# Substitutions in an antibody Fv against a PASTA domain-containing protein

The starting design was an antibody Fv, modelled with its light chain across a helical face of a PASTA domain-containing protein and its heavy chain against the adjoining loops.

Target: MSLREKWADQERERQAANEERVRVREAERAKEAYKNSPVGLAETAYQNGDQFFQVEMEVSSLAGSHSSFGSSENRLVQAASTAVTLGQIEALGWHLEHAGYVFVETGSTSTNRVLATGQGVVTKGHVAGIYLFRRAGQKKI

Starting design: VH: EVQLQQSGPVLVKPGASVKISCKASGYNFTGDYMHWVRQSNGKSLEWIGRIHPDDGEPSYKHNFKDKASLTVDKSSSTAYMELHSLTSEDSAVYYCARQQSGYWGQGTTLTVSS VL: QAVVTQESALTTSPGETVTLTCRSSTGAVAEFYIVNWVQEKPDHLFTGLIAGTFKQAPGVPARFSGSLIGDKAALTITGAQTEDEAIYFCALLFNRTAVFGGGTKLTVL

A model of the two together, with the target as the first chain:
Amino acid sequence: MSLREKWADQERERQAANEERVRVREAERAKEAYKNSPVGLAETAYQNGDQFFQVEMEVSSLAGSHSSFGSSENRLVQAASTAVTLGQIEALGWHLEHAGYVFVETGSTSTNRVLATGQGVVTKGHVAGIYLFRRAGQKKI
Amino acid sequence: EVQLQQSGPVLVKPGASVKISCKASGYNFTGDYMHWVRQSNGKSLEWIGRIHPDDGEPSYKHNFKDKASLTVDKSSSTAYMELHSLTSEDSAVYYCARQQSGYWGQGTTLTVSS
Amino acid sequence: QAVVTQESALTTSPGETVTLTCRSSTGAVAEFYIVNWVQEKPDHLFTGLIAGTFKQAPGVPARFSGSLIGDKAALTITGAQTEDEAIYFCALLFNRTAVFGGGTKLTVL
């Protein structure tokens, strides 16, 4: 094997080692993100033997979308994602017992009051869903 | 030691019903789901349903809703699956499996033959 | 109805690390499902390996680990042994139902 072939082999080995380190780091990040997600928290609570599990999830936000045609839609992906998340939690062995919705205000902006039309106030915030689950096999209250 | 002991092989004619048992020991029977699964002719596994022994409430895969009935007897720590209106397509090995662990029953061979 | 896809066969050698994957037709597995992994050995010997995407079942050898790789669930065997030659199924759970993949035949030579 020539010196050039030896050095090429060493560089391939070094690059493979670097790629492995990146892959391992990304896997650890994904695992940690899962553990802190609503589904991961539900899994931990179930494995701990908890009889109830409660989680808060954002359902929608009060930020209007701008478009050239005046669309006021917020993206409903969060609502669809919430329903999927509830299905994952139920697959673990939880039954949804109660859902509550609250507005969480994160700020407001006001404009000068126009005497004939009143004051314009823009409130910033989102709707949070608070979901209470009972462990399957438990009687409802 | 956890064990899931299933009832023995069954040979029946088309149109019959059969009840397969799965006796659990070595763990808290009412604390975990029991799943039922079948494997036909060495093919992939088919999930049939699950039941929680504490309340006896079953859930079924859609295509098994009218085929299978899952029950439990808490006093004997035994899960049951009754299969209805059997055809040759129901010939398979049927398994019980505990949700939170790696333990499966040994399987029950069902043969439906004219 | 989700179509669950696994490699049909993989070959590895003792001491090597091998990764089996499980993909769903409905999208990224972690966004929709809870993942279980099951091993079938000869004479219909079934053992659950992973019960909850990352959670190793009690008593399962440490070399078996569950993870996510992109859109797929993964089962990794770190330092494969000859007794790991088996068929491996993933199961994807959602709501109160589940679907199995077709299984991966792992050969250890």
């Amino acid at each position: 094997m020539s010196l050039r072939e030896k050095w090429a082999d060493q560089e391939r080995e070094r690059q493979a080692a670097n790629e492995e380190r990146v892959r391992v780091r990304e896997a650890e990040r994904a695992k940690e993100a899962y553990k802190n997600s609503p589904v991961g928290l539900a899994e931990t609570a179930y494995q701990n033997g908890d009889q109830f599990f409660q989680v808060e999830m954002e359902v929608s936000s009060l930020a209007g979308s701008h478009s050239s045609f005046g669309s006021s839609e917020n993206r409903l992906v969060q609502a669809a994602s919430t329903a999927v998340t509830l299905g994952q939690i139920e697959a673990l062995g939880w039954h949804l017992e109660h859902a509550g919705y609250v507005f969480v205000e994160t700020g407001s902006t006001s404009t000068n009051r126009v005497l004939a039309t009143g004051q314009g106030v823009v409130t910033k915030g989102h709707v949070a869903g608070i979901y209470l689950f009972r462990r399957a096999g438990q009687k409802k209250i | 030691e956890v064990q899931l002991q299933q009832s023995g092989p069954v040979l029946v004619k088309p149109g019959a019903s059969v009840k397969i048992s799965c006796k659990a020991s070595g763990y808290n029977f009412t604390g975990d789901y029991m799943h039922w699964v079948r494997q036909s002719n060495g093919k992939s596994l088919e999930w049939i349903g699950r039941i929680h022994p504490d309340d006896g409430e079953p859930s079924y895969k859609h295509n098994f809703k009218d085929k299978a009935s899952l029950t439990v007897d808490k006093s004997s720590s035994t899960a049951y699956m009754e299969l209805h209106s059997l055809t040759s397509e129901d010939s398979a090995v049927y398994y019980c499996a505990r949700q939170q662990s790696g333990y499966w029953g040994q399987g029950t061979t069902l043969t439906v033959s004219s | 109805q989700a179509v669950v896809t696994q490699e049909s066969a993989l070959t590895t050698s003792p001491g090597e690390t091998v990764t089996l994957t499980c993909r769903s037709s409905t999208g990224a597995v972690a966004e929709f499902y809870i993942v279980n992994w099951v091993q079938e050995k000869p004479d219909h010997l079934f053992t659950g390996l992973i019960a909850g995407t990352f959670k190793q079942a009690p008593g399962v050898p440490a070399r078996f680990s569950g993870s996510l790789i992109g859109d797929k669930a993964a089962l990794t065997i770190t330092g494969a042994q000859t007794e790991d030659e088996a068929i491996y199924f993933c199961a994807l759970l959602f709501n109160r139902t589940a679907v199995f993949g077709g299984g991966t035949k792992l050969t250890v030579l």

Structures and outcomes alike were computed rather than measured, each effect coming from a comparison of predicted interfaces. Numbering is sequential along each chain and follows no antibody scheme.

Much of the recognition involved backbone. The main chain of light-chain Ala30 and Tyr33 hydrogen-bonded to target Gln88, while heavy-chain Arg50 bonded to the backbone of target Glu90 and Ala91. On one flank, light-chain Phe54 rested against target Lys31 and Tyr34; on the other, CDR-H2 covered target Ala136 and Gly137. Each step began from the best design so far, the parent.

## Step 1: heavy-chain His52Thr

The heavy-chain His52Thr mutant was predicted to bind much as the parent did. In CDR-H2, histidine had lain against target Ala136 and Gly137 and bonded to the Ala136 backbone, whereas the shorter threonine hardly reached either. Light-chain Arg96 also lost its salt bridge to target Glu90. A new bond from heavy-chain Gln99 to the target Ala91 backbone may have compensated. The parent was kept.

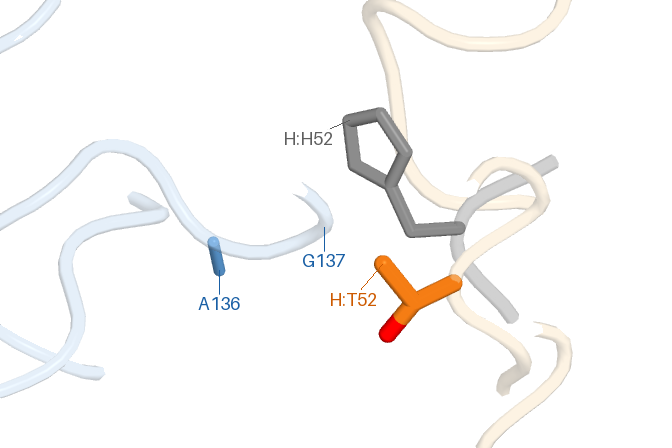
Heavy-chain His52Thr beside target Ala136 and Gly137, with the old side chain gray, the new one orange and target residues blue. These views use one predicted model apiece and draw its polar contacts as dashes; the discussion ignores those that don't recur across predictions.

## Step 2: light-chain Asn95Tyr

Binding was modelled for light-chain Asn95Tyr, and the substitution helped. This CDR-L3 position kept its main-chain hydrogen bonds with target Gly87 and Ala91, and tyrosine added contact with target Glu90. The broad ring probably buried surface that asparagine could not cover. This design became the parent.

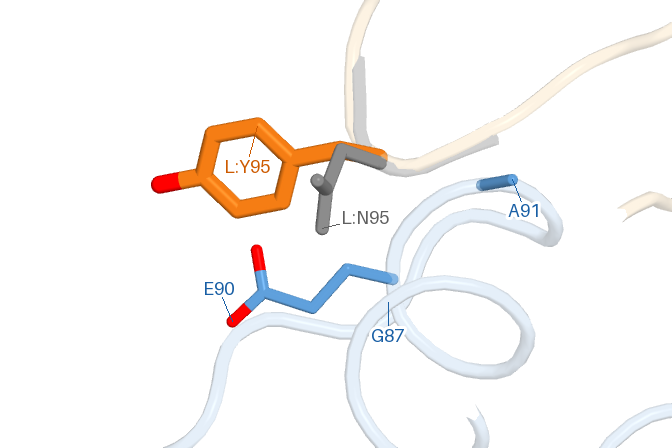
Light-chain Asn95Tyr with target Gly87, Glu90 and Ala91.

## Step 3: light-chain Ala30Arg/Ile34Tyr

The light-chain Ala30Arg/Ile34Tyr form performed far worse than the parent in the prediction. Both CDR-L1 residues had engaged target Gln88, and the isoleucine also touched target Leu92. The mutant could not be placed reliably, so its contacts were unknown. Larger side chains may have crowded a close-fitting patch, but neither could be blamed alone. Both were dropped.

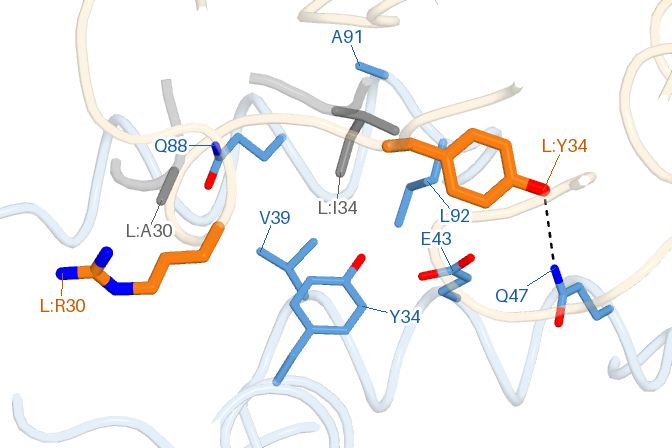
Light-chain Ala30Arg/Ile34Tyr with target residues including Tyr34, Gln88 and Leu92.

## Step 4: heavy-chain Asp55Gly

The heavy-chain Asp55Gly mutant was expected to bind about as avidly as the parent. Removing this CDR-H2 side chain gave up most of its contact with target Gly137, while heavy-chain Asp32 and Asp54 gained hydrogen bonds to target Tyr46 and Gln138, respectively. The aspartate seemed dispensable, but the parent stood.

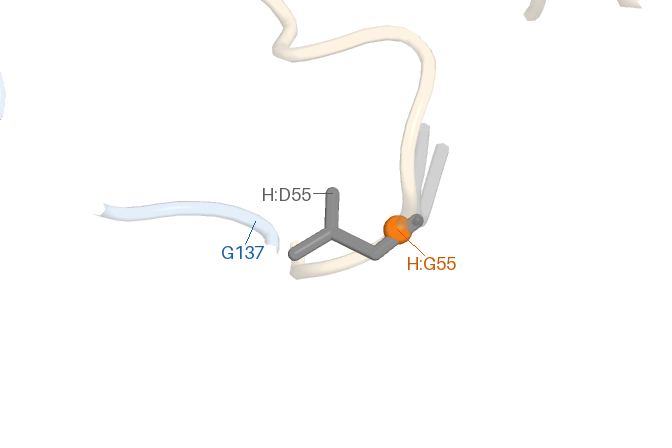
Heavy-chain Asp55Gly next to target Gly137.

## Step 5: heavy-chain Gln99Asn/light-chain Phe32His

Pairing heavy-chain Gln99Asn with light-chain Phe32His helped predicted binding. In CDR-H3, the shorter amide kept the bond to the target Leu92 backbone and added one to target Tyr46. In CDR-L1, histidine only grazed target Val84, where phenylalanine had rested.

Heavy-chain Asp32 also gained a hydrogen bond to target Tyr46 and a salt bridge to target Arg135, although heavy-chain Arg50 lost its bond to target Glu90. The new polar network was a plausible source of the gain, but neither substitution was tested alone. Both were carried forward.

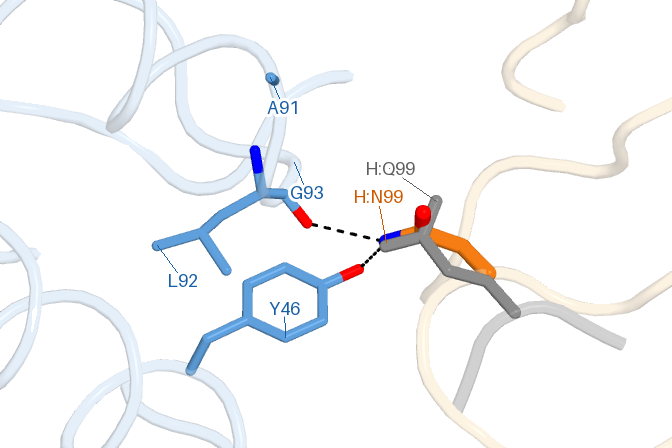
Heavy-chain Gln99Asn among target Tyr46, Ala91, Leu92 and Gly93.

## Step 6: light-chain Tyr33Asn/Tyr95Leu

Against the target, the light-chain Tyr33Asn/Tyr95Leu form was computed to perform far worse than the parent. Light-chain positions 30 and 33 both lost their backbone bonds to target Gln88. The leucine lay against target Glu90 and Ala91 but lacked the main-chain bond to Gly87. One or both aromatic rings may have held the loops in position for these bonds. The pair was discarded.

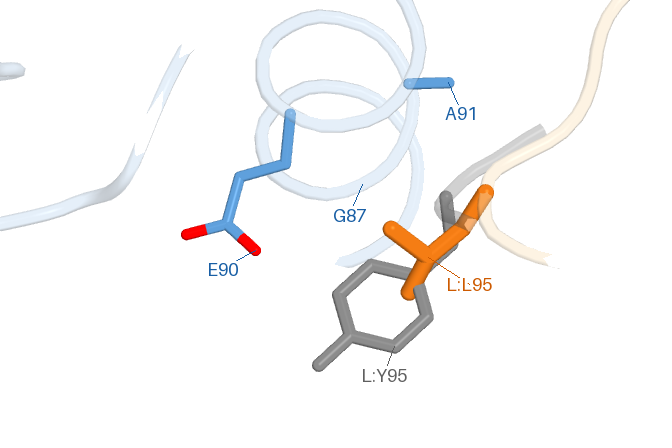
Light-chain Tyr95Leu with target Gly87, Glu90 and Ala91.

## Step 7: heavy-chain Gly31Trp

The heavy-chain Gly31Trp mutant was predicted to bind about as well as the parent. The CDR-H1 backbone still bonded to target Arg135, and the indole now leaned on that residue too. The added contact brought no clear benefit, for reasons the contacts did not reveal, and glycine stayed.

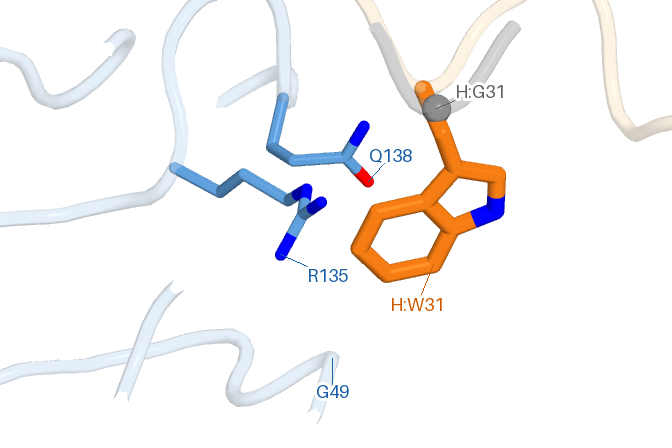
Heavy-chain Gly31Trp near target Gly49, Arg135 and Gln138.

## Step 8: heavy-chain Asp32Tyr/light-chain Phe94Tyr

Binding was computed for heavy-chain Asp32Tyr with light-chain Phe94Tyr, and the combination hurt. The CDR-H1 tyrosine touched target Tyr46 but gave up the aspartate's hydrogen bond to it and the salt bridge to target Arg135. The CDR-L3 tyrosine kept contact with target Val84 and Gly87 and reached Gln88. Losing the carboxylate seemed the likelier cost, though this was not isolated. Neither substitution was kept.

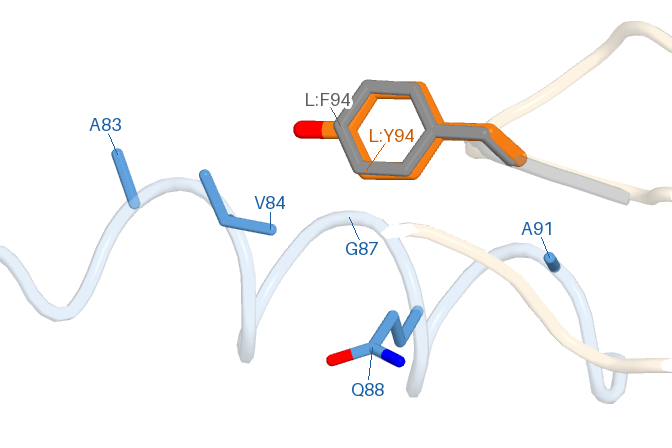
Light-chain Phe94Tyr with target residues including Val84, Gly87 and Gln88.

## Step 9: heavy-chain Asp54Glu

The heavy-chain Asp54Glu form performed on a par with the parent in the model. The longer acid met target Gly137 as aspartate had, while its CDR-H2 neighbour Asp55 lost that contact. The extra reach found no new partner, and the parent was unchanged.

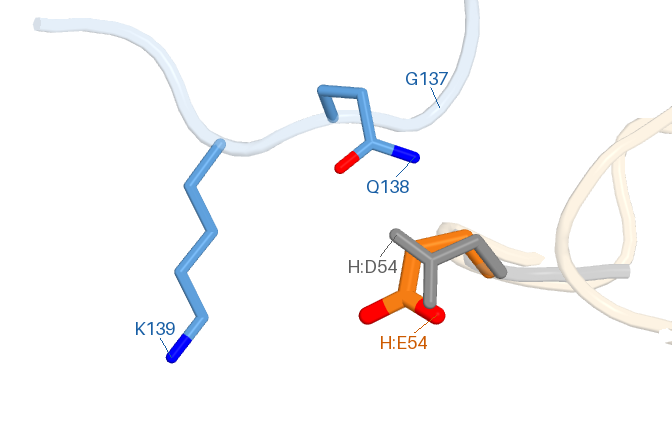
Heavy-chain Asp54Glu beside target Gly137, Gln138 and Lys139.

## Step 10: light-chain His32Met

The light-chain His32Met mutant was expected to match the parent in binding. Methionine restored the nonpolar contact with target Val84 that histidine had largely given up, so this contact apparently counted for little. Histidine remained.

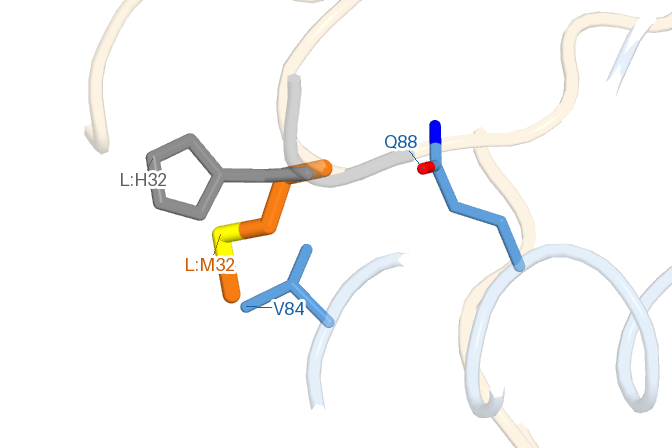
Light-chain His32Met with target Val84 and Gln88.

## Step 11: light-chain Thr53Val/Phe94Ser

Light-chain Thr53Val/Phe94Ser improved computed binding. In CDR-L2, valine sat against target Tyr34 as threonine had, with a methyl replacing the hydroxyl. In CDR-L3, serine gave up the ring's contact with target Val84 and only brushed Gly87 and Ala91.

Elsewhere, light-chain Ala30 and Ile34 gained contacts with target Tyr34 and Ala91, respectively, and heavy-chain Gln100 with target Leu92, although light-chain Tyr95 lost its backbone bond to target Gly87. A more hydrophobic valine, a smaller serine that let the Fv settle, or both could have been responsible. The double mutant became the parent.

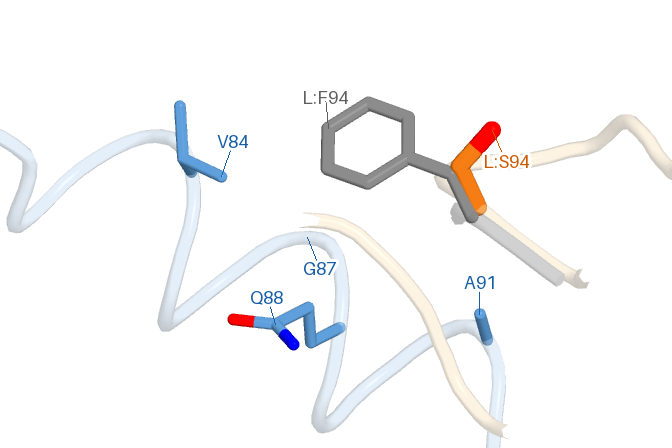
Light-chain Phe94Ser facing target Val84, Gly87, Gln88 and Ala91.

## Step 12: heavy-chain Arg50Phe/Asn99Leu

The heavy-chain Arg50Phe/Asn99Leu form was predicted to perform worse than the parent. Arginine had bonded to the target Ala91 backbone, and asparagine to target Tyr46 and the Leu92 backbone. Neither hydrophobic side chain could make such bonds, and neither stayed in contact with the target. Heavy-chain Asp32 also lost its links to target Tyr46 and Arg135. The patch appeared to need polar partners, and both substitutions were dropped.

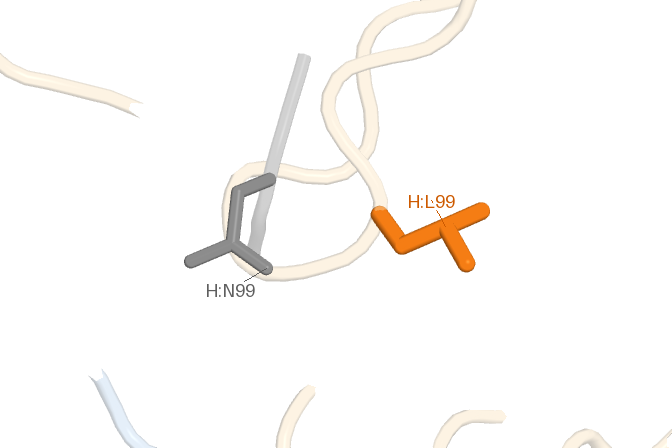
Heavy-chain Asn99Leu, with the old binder superposed on the new pose and no target residue near enough to draw.

## Step 13: light-chain Tyr33Phe/Tyr95Phe

Light-chain Tyr33Phe/Tyr95Phe neither helped nor hurt modelled binding. Light-chain Phe33 kept the backbone bond to target Gln88, and light-chain Phe95 still covered target Gly87 and Glu90. Set beside step 6, this suggested that the hydroxyls were expendable and that at least one ring mattered. The tyrosines were retained.

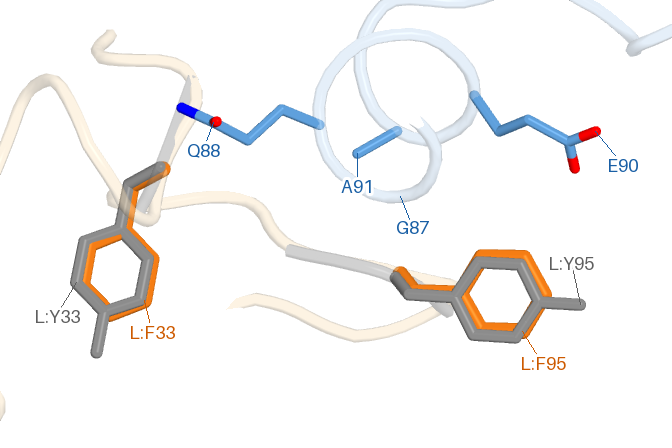
Light-chain Tyr33Phe/Tyr95Phe with target Gly87, Gln88, Glu90 and Ala91.

## Step 14: heavy-chain Gly31Ala/light-chain Phe54Leu

The mutant combining heavy-chain Gly31Ala and light-chain Phe54Leu was predicted to bind much like the parent. Alanine made a backbone bond to target Arg135, which glycine only skimmed in this parent. The CDR-L2 leucine kept target Lys31 and Tyr34, reached Lys35 and Glu43, and bonded to the latter through its backbone. These richer contacts did not explain the level outcome, and neither substitution was adopted.

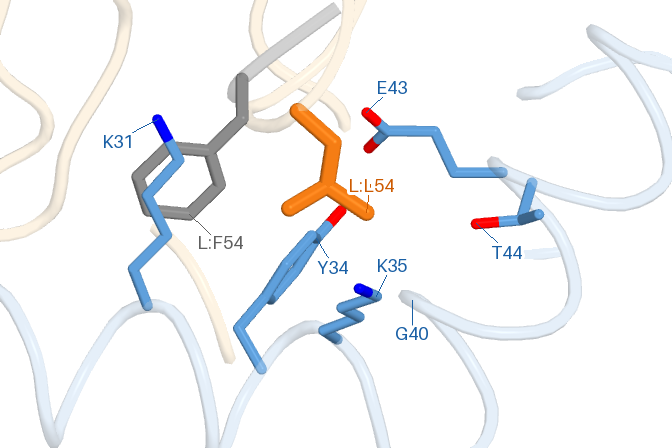
Light-chain Phe54Leu with target residues including Lys31, Tyr34, Lys35 and Glu43.

## Step 15: light-chain Leu93His

The light-chain Leu93His form came out level with the parent in the calculation. Both side chains at this CDR-L3 position made only glancing contact with target Ala91, which may be why the change in polarity was tolerated. Heavy-chain Arg50 regained its bond to the target Glu90 backbone, but the parent was kept.

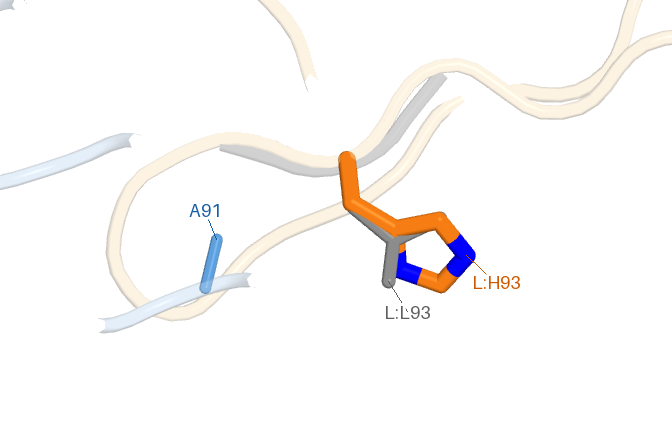
Light-chain Leu93His near target Ala91.

## The resulting design

The best design was the one from step 11, carrying heavy-chain Gln99Asn and light-chain Phe32His/Thr53Val/Phe94Ser/Asn95Tyr. It was predicted to bind far better than the starting Fv, and its interface was modelled with confidence.

Final design: VH: EVQLQQSGPVLVKPGASVKISCKASGYNFTGDYMHWVRQSNGKSLEWIGRIHPDDGEPSYKHNFKDKASLTVDKSSSTAYMELHSLTSEDSAVYYCARNQSGYWGQGTTLTVSS VL: QAVVTQESALTTSPGETVTLTCRSSTGAVAEHYIVNWVQEKPDHLFTGLIAGVFKQAPGVPARFSGSLIGDKAALTITGAQTEDEAIYFCALLSYRTAVFGGGTKLTVL

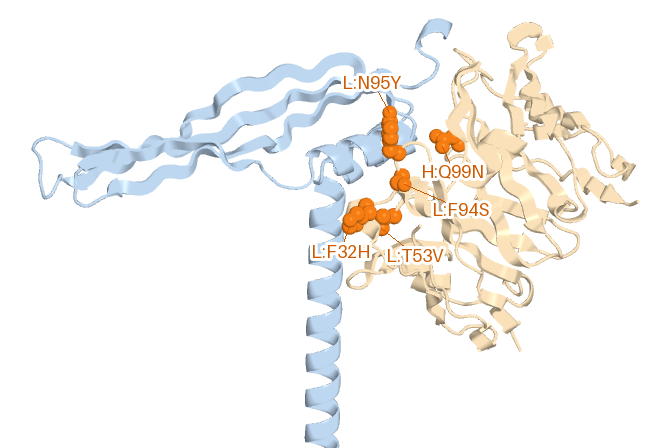
The whole final complex, with the target pale blue, the binder pale orange and side chains that differ from the start as orange spheres.

## What the target wants from a binder

The predictions favored a close light-chain fit along target Gly87 to Leu92. That meant an aromatic residue at light-chain 95, with tyrosine or phenylalanine serving there and at 33, and compact light-chain Ala30 and Ile34 in a loop whose backbone bonded to target Gln88. Nonpolar side chains at light-chain 53 and 54 suited target Tyr34, though Val53 was favored only as tested, together with a small Ser94.

On the heavy-chain side, the predictions favored polar partners: Asp32 for target Tyr46 and Arg135, Asn99 for target Tyr46 and the Leu92 backbone, and Arg50 for the target Ala91 backbone. The substitutions tried at heavy-chain 31, 52, 54 and 55 and light-chain 93 made little difference, and extra contacts alone were a poor guide.

The changes the predictions disfavored all came in pairs, so they are best avoided on those terms: enlarging light-chain 30 and 34, removing both rings at light-chain 33 and 95, making heavy-chain 50 and 99 hydrophobic, and putting tyrosine at both heavy-chain 32 and light-chain 94.